The target was a subtilisin inhibitor domain-containing protein from Actinomadura: MRKSPFGVAFLVALAAASPAHAVTPAGKLGITLYNLREGSTLRWSLTCSPDGGTHPAAGDACTRLRKIKGDLDELRYKNPDCPQDFDPREVDIRGTWNGRSVQLKERYPNEPCLRAATAPIVPTG

The starting design was an 86-residue helical minibinder: DELFDDIDQEEVENNPALKEFYLFFDFYLHQNDLDDPESIRQAKAILRAVLAQGVGAAERAFRKEASPLLQEKIGPSFFNLVKRHQ

Backbone model:
Amino acid sequence: MRKSPFGVAFLVALAAASPAHAVTPAGKLGITLYNLREGSTLRWSLTCSPDGGTHPAAGDACTRLRKIKGDLDELRYKNPDCPQDFDPREVDIRGTWNGRSVQLKERYPNEPCLRAATAPIVPTG
Amino acid sequence: DELFDDIDQEEVENNPALKEFYLFFDFYLHQNDLDDPESIRQAKAILRAVLAQGVGAAERAFRKEASPLLQEKIGPSFFNLVKRHQ
Repeated sequence: MRKSPFGVAFLVALAAASPAHAVTPAGKLGITLYNLREGSTLRWSLTCSPDGGTHPAAGDACTRLRKIKGDLDELRYKNPDCPQDFDPREVDIRGTWNGRSVQLKERYPNEPCLRAATAPIVPTG
Repeated sequence: DELFDDIDQEEVENNPALKEFYLFFDFYLHQNDLDDPESIRQAKAILRAVLAQGVGAAERAFRKEASPLLQEKIGPSFFNLVKRHQ
């Protein structure tokens, strides 16, 4: 005689889809590029695994970051075989890589030297 | 960390050519581990000559004030910068 009286009992709650599949990226970096001669600034966000952010080439950037295991010291200006023109750039990279804080603040004598040391992690145009 | 903490930063910002030479010495002295008092003094003397006499004084001031070591380490790069202003 009694029909199921519990249609009210939160069928809606049970029909709720799982939340969107959020993942915590293995890397999360803020990248700032200063043109010291002109006084201008560019900024990007970069996430890795999954690859994304505002970075124009996040996949390529993250591929290099994975290869160097997030060791930003690999990006420092160490190689003098780039052009000698002085048109300085400064890079500030901060964030996390596999749960560890990472940061770099480094100057480069020009864009070609910056590109040689950092591409494609720091966008250059 | 400023090598030249007694140089007026507003004066540098208001003089584009002085700014270029300021940034040059700040970069290349650090890069070559030339942050000793003598090298800093020489760079300051050159910067003061550029401030007082304009960019045209840069080459003469560098040849006058820079030690043989400073000329060896940064001379080629310095003269490339000078050419941009000629």

The site was a patch of loops and strands on the target, where Leu36, Tyr77, Phe86, Pro88, Tyr108 and Pro109 offered nonpolar surface, flanked by the positive Arg37 and Arg107. The binder covered it with helix 2: Leu23, Phe24, Phe27 and Tyr28 gathered around target Phe86, while Glu20 and Asp26 paired with the arginines. From helix 5, binder Arg84 hydrogen bonded to the backbone of target Phe86.

Every structure and outcome here was computed, and none was measured. Each step edited the parent, meaning the best binder up to that point.

## Step 1: Positions 23, 51 and 76

Leu23Asn/Leu51Gln/Pro76Glu lowered predicted affinity and was dropped. Leu23 had rested against target Leu36, Phe86 and Pro88, whereas the polar Asn23 reached only Phe86. Position 51 lay outside the interface. Glu76 settled against target Gln84, and binder Gln31 and Ser77 gained hydrogen bonds to the target backbone. The lost nonpolar contact may have outweighed these gains.

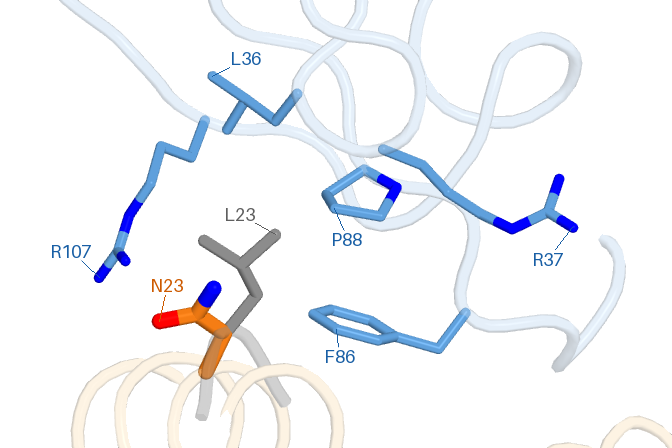
Leu23Asn is shown with the old side chain in gray, the new one in orange, and target Leu36, Arg37, Phe86, Pro88 and Arg107 in blue. Dashes in these pictures mark polar contacts in a single prediction; the discussion ignores those that don't recur across predictions.

## Step 2: Position 20

Glu20Asp gave higher predicted affinity and became the parent. The shorter acid kept the salt bridge to target Arg37 but no longer lay against it, and binder Leu23 picked up contact with that arginine. Removing a methylene may have let Arg37 sit closer to the binder's nonpolar face while keeping its charge partner.

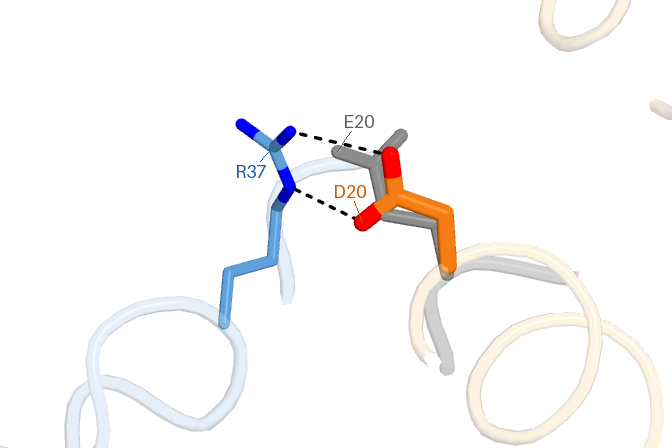
Glu20Asp is shown beside target Arg37.

## Step 3: Positions 19, 20 and 84

With Lys19Ser/Asp20Trp/Arg84Leu, predicted affinity was far lower. In the parent, Lys19 hydrogen bonded to the backbone of target Leu36 and Arg37, Asp20 paired with Arg37, and Arg84 bonded to the backbone of Phe86. The variant could not be placed reliably on the target, plausibly because it gave up all these polar anchors together.

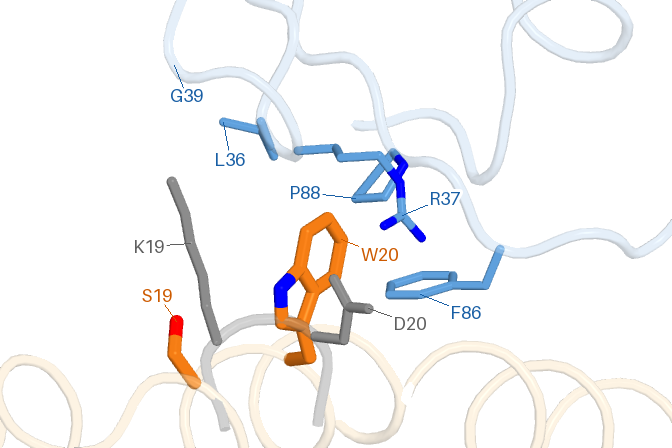
Asp20Trp and Lys19Ser appear with target Leu36, Arg37, Gly39, Phe86 and Pro88.

## Step 4: Positions 27, 80 and 84

Phe27Gly/Asn80Tyr/Arg84Ala sharply lowered predicted affinity, leaving no trustworthy model of the complex. Phe27 had nestled among target Tyr77, Phe86, Arg107, Tyr108 and Pro109, while Asn80 only grazed Gln84. Glycine would leave the ring's space empty and tends to destabilize helices, making it a likely cause, although the Arg84 side chain was lost too.

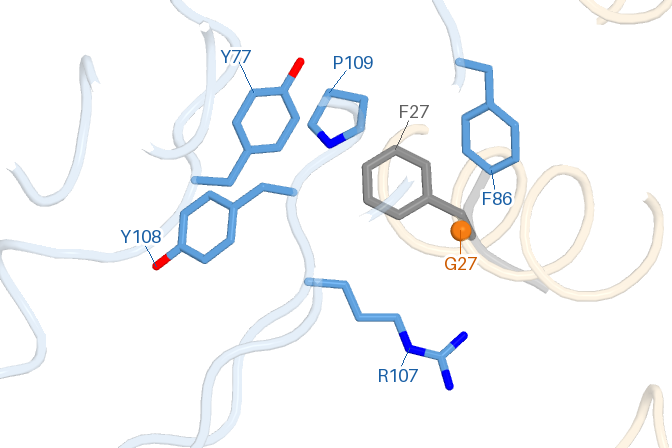
Phe27Gly is overlaid on the parent's pose, among target Tyr77, Phe86, Arg107, Tyr108 and Pro109.

## Step 5: Positions 28, 31 and 84

Tyr28Met/Gln31Thr/Arg84Phe came out far lower in predicted affinity. Tyr28 had leaned on target Phe86 and Gln31 on Tyr77, but the variant's placement was too uncertain to read new contacts. Threonine has less reach than glutamine, and phenylalanine cannot supply arginine's hydrogen bond, so several losses may have combined.

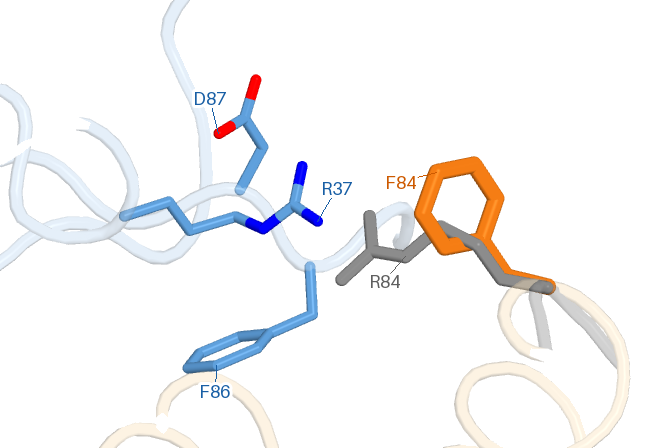
Arg84Phe is superimposed on the parent's pose, near target Arg37, Phe86 and Asp87.

## Step 6: Positions 20, 31 and 84

After Asp20Asn/Gln31Glu/Arg84Lys, predicted affinity fell steeply, and no clear binding arrangement emerged. These edits changed shape only modestly, which suggests a polar explanation. Asn20 lacked the charge to pair with target Arg37, Glu31 would put an acid near target Glu106, and lysine may not have reproduced the bond from Arg84 to the target backbone.

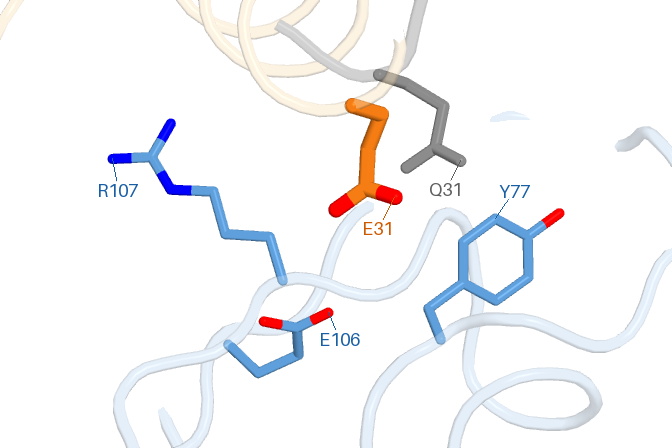
Gln31Glu is drawn with target Tyr77, Glu106 and Arg107.

## Step 7: Position 24

Phe24Ala made predicted affinity far lower. Phe24 had contacted only target Phe86, yet trimming it to a methyl group was enough to leave the binder without a convincing position. The ring probably formed an important part of the cradle around Phe86, and may also have supported the binder's own fold.

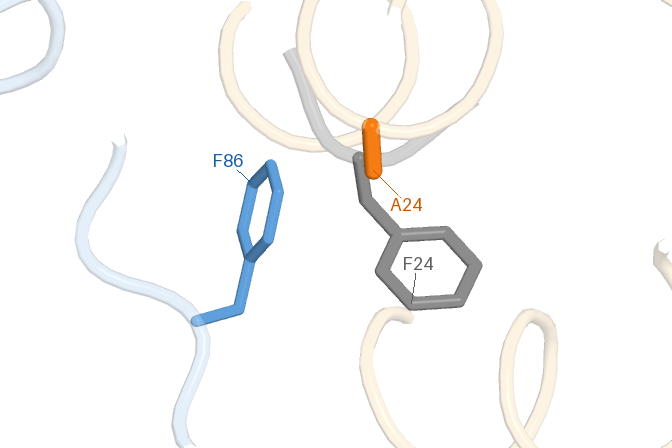
Phe24Ala is shown next to target Phe86.

## Step 8: Positions 20, 28 and 84

Asp20Glu/Tyr28His/Arg84Ala had much lower predicted affinity than the parent. Glu20 again lay along target Arg37 with its salt bridge intact, undoing step 2. The smaller His28 scarcely reached target Phe86, and Ala84 lost the hydrogen bond to that residue's backbone. A looser hold on Phe86 probably added to the cost of the reversion.

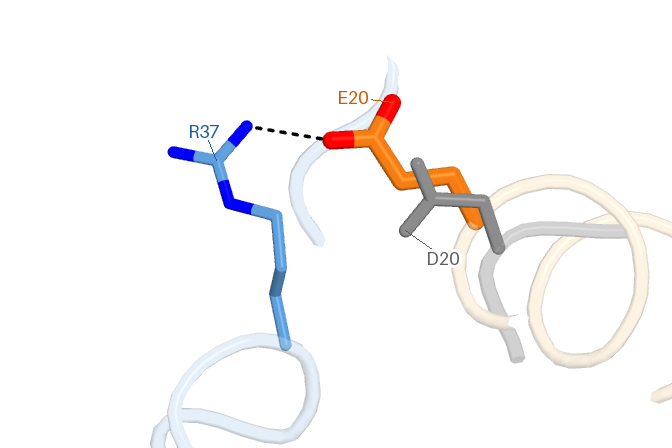
Asp20Glu appears beside target Arg37.

## Step 9: Positions 26, 59 and 65

Asp26Glu/Glu59Lys/Glu65Tyr left predicted affinity about the same, so the parent stayed. Either acid at position 26 formed the salt bridge with target Arg107, suggesting some tolerance for length. Positions 59 and 65, on helix 4, had no lasting contact with the target before or after.

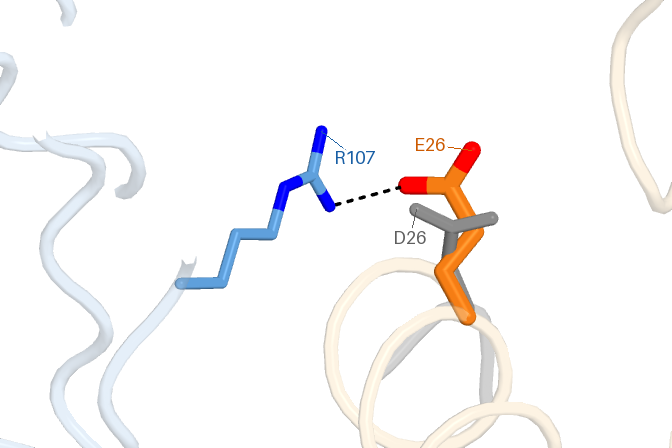
Asp26Glu is drawn with target Arg107.

## Step 10: Positions 20, 27 and 84

For Asp20Trp/Phe27Leu/Arg84Lys, predicted affinity was far lower, and the complex could not be modelled with confidence. Leucine kept position 27 nonpolar but may have filled the space by target Tyr77 and Phe86 less well than a flat ring. Losing the acid that faced target Arg37, or changing binder Arg84, could equally have been responsible.

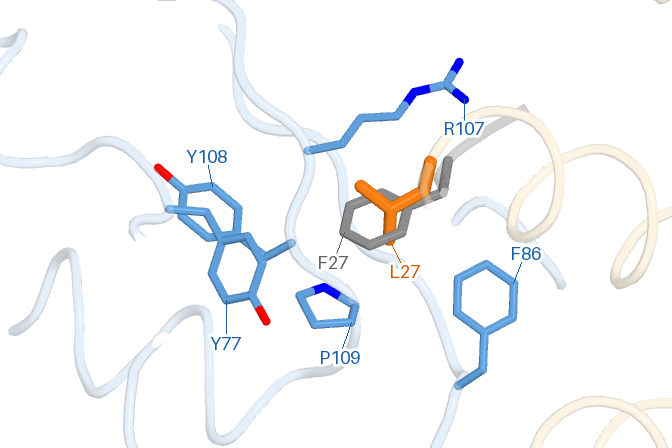
Phe27Leu is laid over the parent's pose, with target Tyr77, Phe86, Arg107, Tyr108 and Pro109.

## Step 11: Positions 30, 31 and 80

His30Arg/Gln31Lys/Asn80His raised predicted affinity, and all three edits joined Asp20 in the parent. Lys31 preserved the contact that glutamine had made with target Tyr77 and added a salt bridge to Glu106. Lysine suits such a spot, with a hydrocarbon stem to lie on a ring and a charged tip to meet an acid.

Where Asn80 had only brushed target Gln84, His80 hydrogen bonded to Asp85. Position 30 made no stable contact in either form. The new polar links probably explain the gain, though their shares could not be separated.

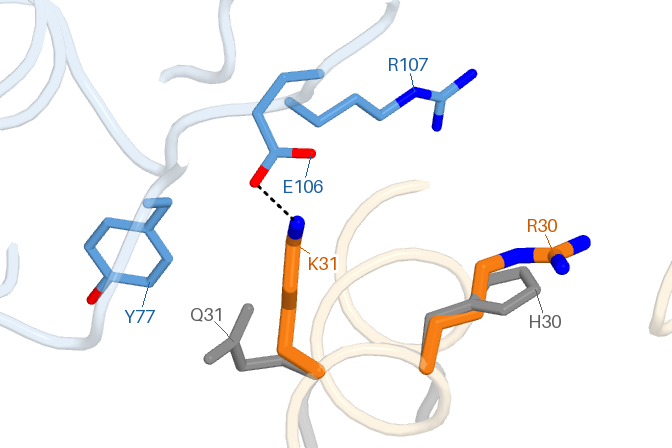
Gln31Lys and His30Arg are shown with target Tyr77, Glu106 and Arg107.

## Step 12: Positions 11, 33 and 77

With Glu11Ala/Asp33Gly/Ser77Asn, predicted affinity was essentially unchanged, and the edits were not kept. Positions 11 and 33 stayed out of the interface, while Asn77 gained a glancing contact with target Gln84. The hydrogen bond from binder His80 to target Asp85 disappeared, hinting that it was not a major contributor.

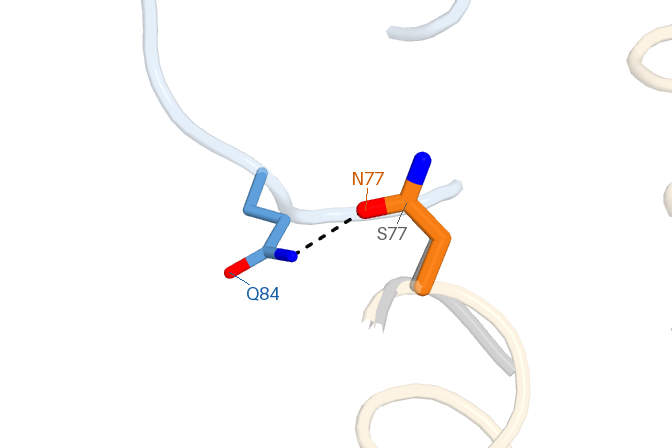
Ser77Asn appears near target Gln84.

## Step 13: Positions 24, 28 and 31

Phe24Tyr/Tyr28Phe/Lys31Arg gave lower predicted affinity. Both rings still met target Phe86, and Arg31 kept the contacts with Tyr77 and Glu106 while adding a hydrogen bond to the backbone of Arg107. Binder His80 lost its bond to target Asp85, but that had happened without evident cost in step 12. The contacts do not readily explain this decline.

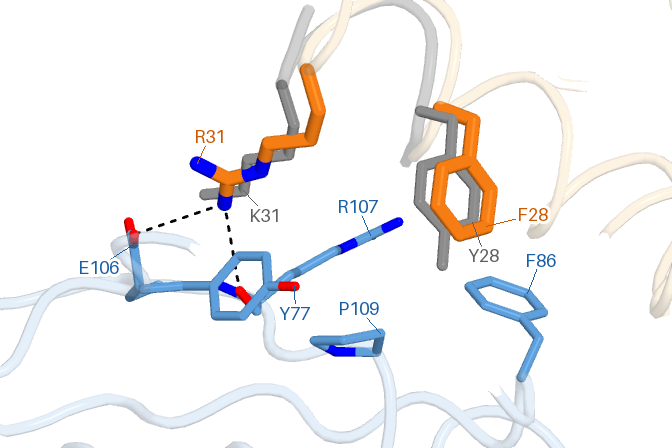
Lys31Arg and Tyr28Phe are drawn among target Tyr77, Phe86, Glu106, Arg107 and Pro109.

## Step 14: Position 27

Phe27Ala sent predicted affinity far lower, with no dependable placement of the binder. This time position 27 changed alone, so the loss can be assigned to it. A methyl group presumably could not bridge target Tyr77, Phe86 and the stretch from Arg107 to Pro109 as the ring had.

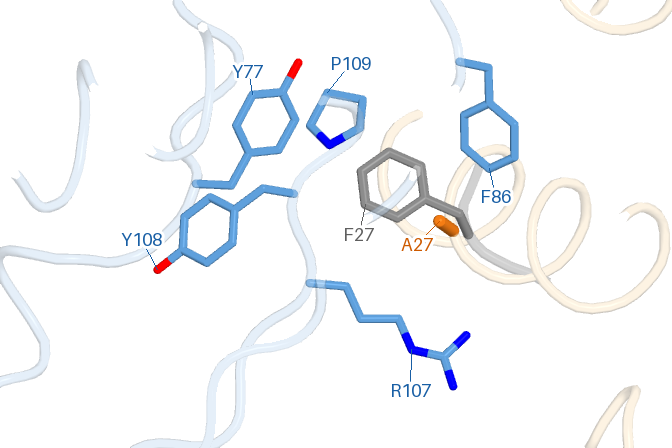
Phe27Ala is set onto the parent's pose, amid target Tyr77, Phe86, Arg107, Tyr108 and Pro109.

## Step 15: Position 56

Gly56Asp made little difference to predicted affinity and was left behind. Neither residue engaged the target from this spot on helix 4, so the added charge probably had nothing there to attract or repel.

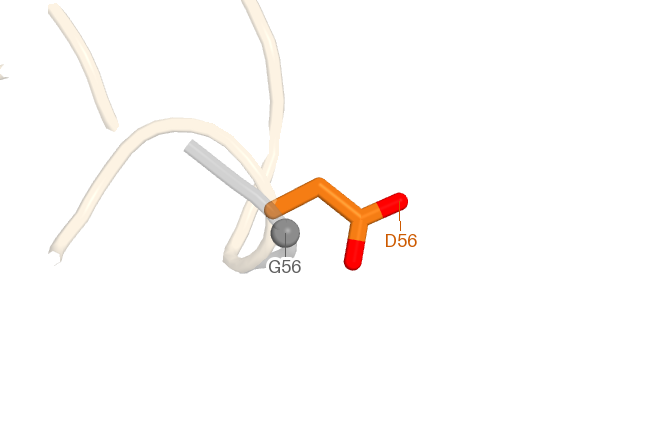
Gly56Asp is shown with no target residue near enough to draw.

## Step 16: Positions 20, 27 and 84

Asp20Glu/Phe27Trp/Arg84Tyr produced a large drop in predicted affinity and an unresolved binding mode. Tryptophan may have been too bulky for the space Phe27 occupied. However, the variant also restored the less favored acid at position 20 and removed Arg84, which in this parent touched target Arg37 as well as bonding to the Phe86 backbone.

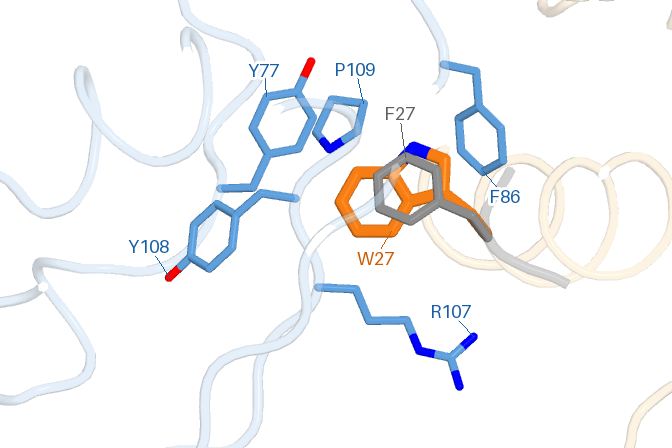
Phe27Trp appears with target Tyr77, Phe86, Arg107, Tyr108 and Pro109.

## Step 17: Positions 26, 77 and 85

Asp26Glu/Ser77Asn/His85Tyr had higher predicted affinity and became the parent. Glu26 maintained the salt bridge to target Arg107, while Asn77 and Tyr85 made faint new contacts with Gln84 and Arg37, respectively. Binder Arg84 stopped pressing against the like-charged Arg37, though it remained close.

The first two edits had each appeared in a neutral step, which makes Tyr85 a tempting explanation. It was never tested alone, however, and such small contact changes leave the cause open.

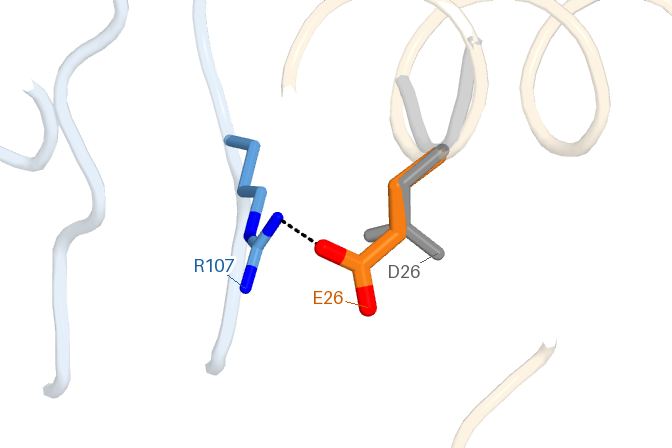
Asp26Glu is shown facing target Arg107.

## Step 18: Position 26

Glu26Arg lowered predicted affinity and was discarded. The salt bridge with target Arg107 gave way to neighboring positive charges. Since both aspartate and glutamate had paired with that arginine, the sign of the charge seems to have mattered more than the acid's length.

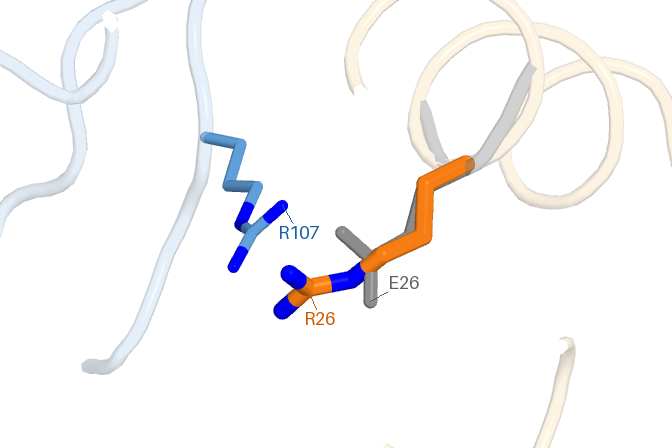
Glu26Arg is drawn beside target Arg107.

## The final design

The best design came from step 17 and carried Glu20Asp/Asp26Glu/His30Arg/Gln31Lys/Ser77Asn/Asn80His/His85Tyr. Its predicted affinity was far higher than that of the start, and its interface was modelled with confidence.

Its sequence was: DELFDDIDQEEVENNPALKDFYLFFEFYLRKNDLDDPESIRQAKAILRAVLAQGVGAAERAFRKEASPLLQEKIGPNFFHLVKRYQ

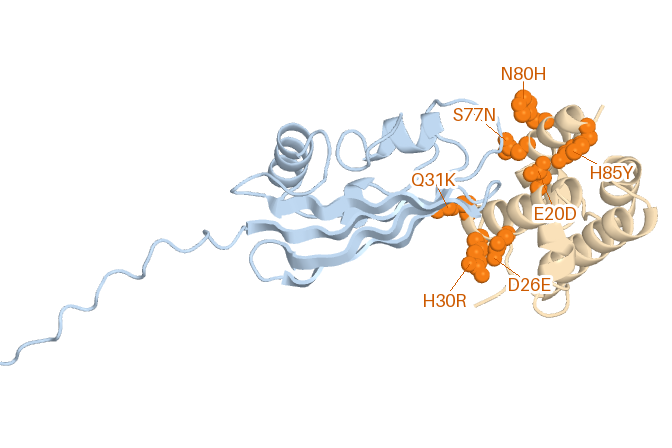
The whole final complex is shown with the target in pale blue, the binder in pale orange, and side chains that differ from the start as orange spheres.

## What this target wants from a binder

The predictions favored a nonpolar helix face wrapped around target Phe86. Binder Phe24 and Phe27 had the clearest support, since replacing either with alanine was very costly. Leu23 and Tyr28 completed that face, although both were changed only alongside other edits.

Around this core, the predictions favored complementary charges: aspartate over glutamate at binder position 20 for target Arg37, and an acid at 26 for Arg107. Lysine at 31, reaching target Tyr77 and Glu106, and histidine at 80, reaching Asp85, arrived together in a favorable step. Binder Arg84 also looked worth keeping for its bond to the Phe86 backbone, despite nearby Arg37. Every variant that replaced it, even with lysine, had far lower predicted affinity, though each carried other interface edits too.

The predictions argued against shrinking the central rings or placing a positive residue at position 26, and more tentatively against making Leu23 polar or removing the charge at 20. Edits away from the interface, such as those on helix 4, showed no clear benefit.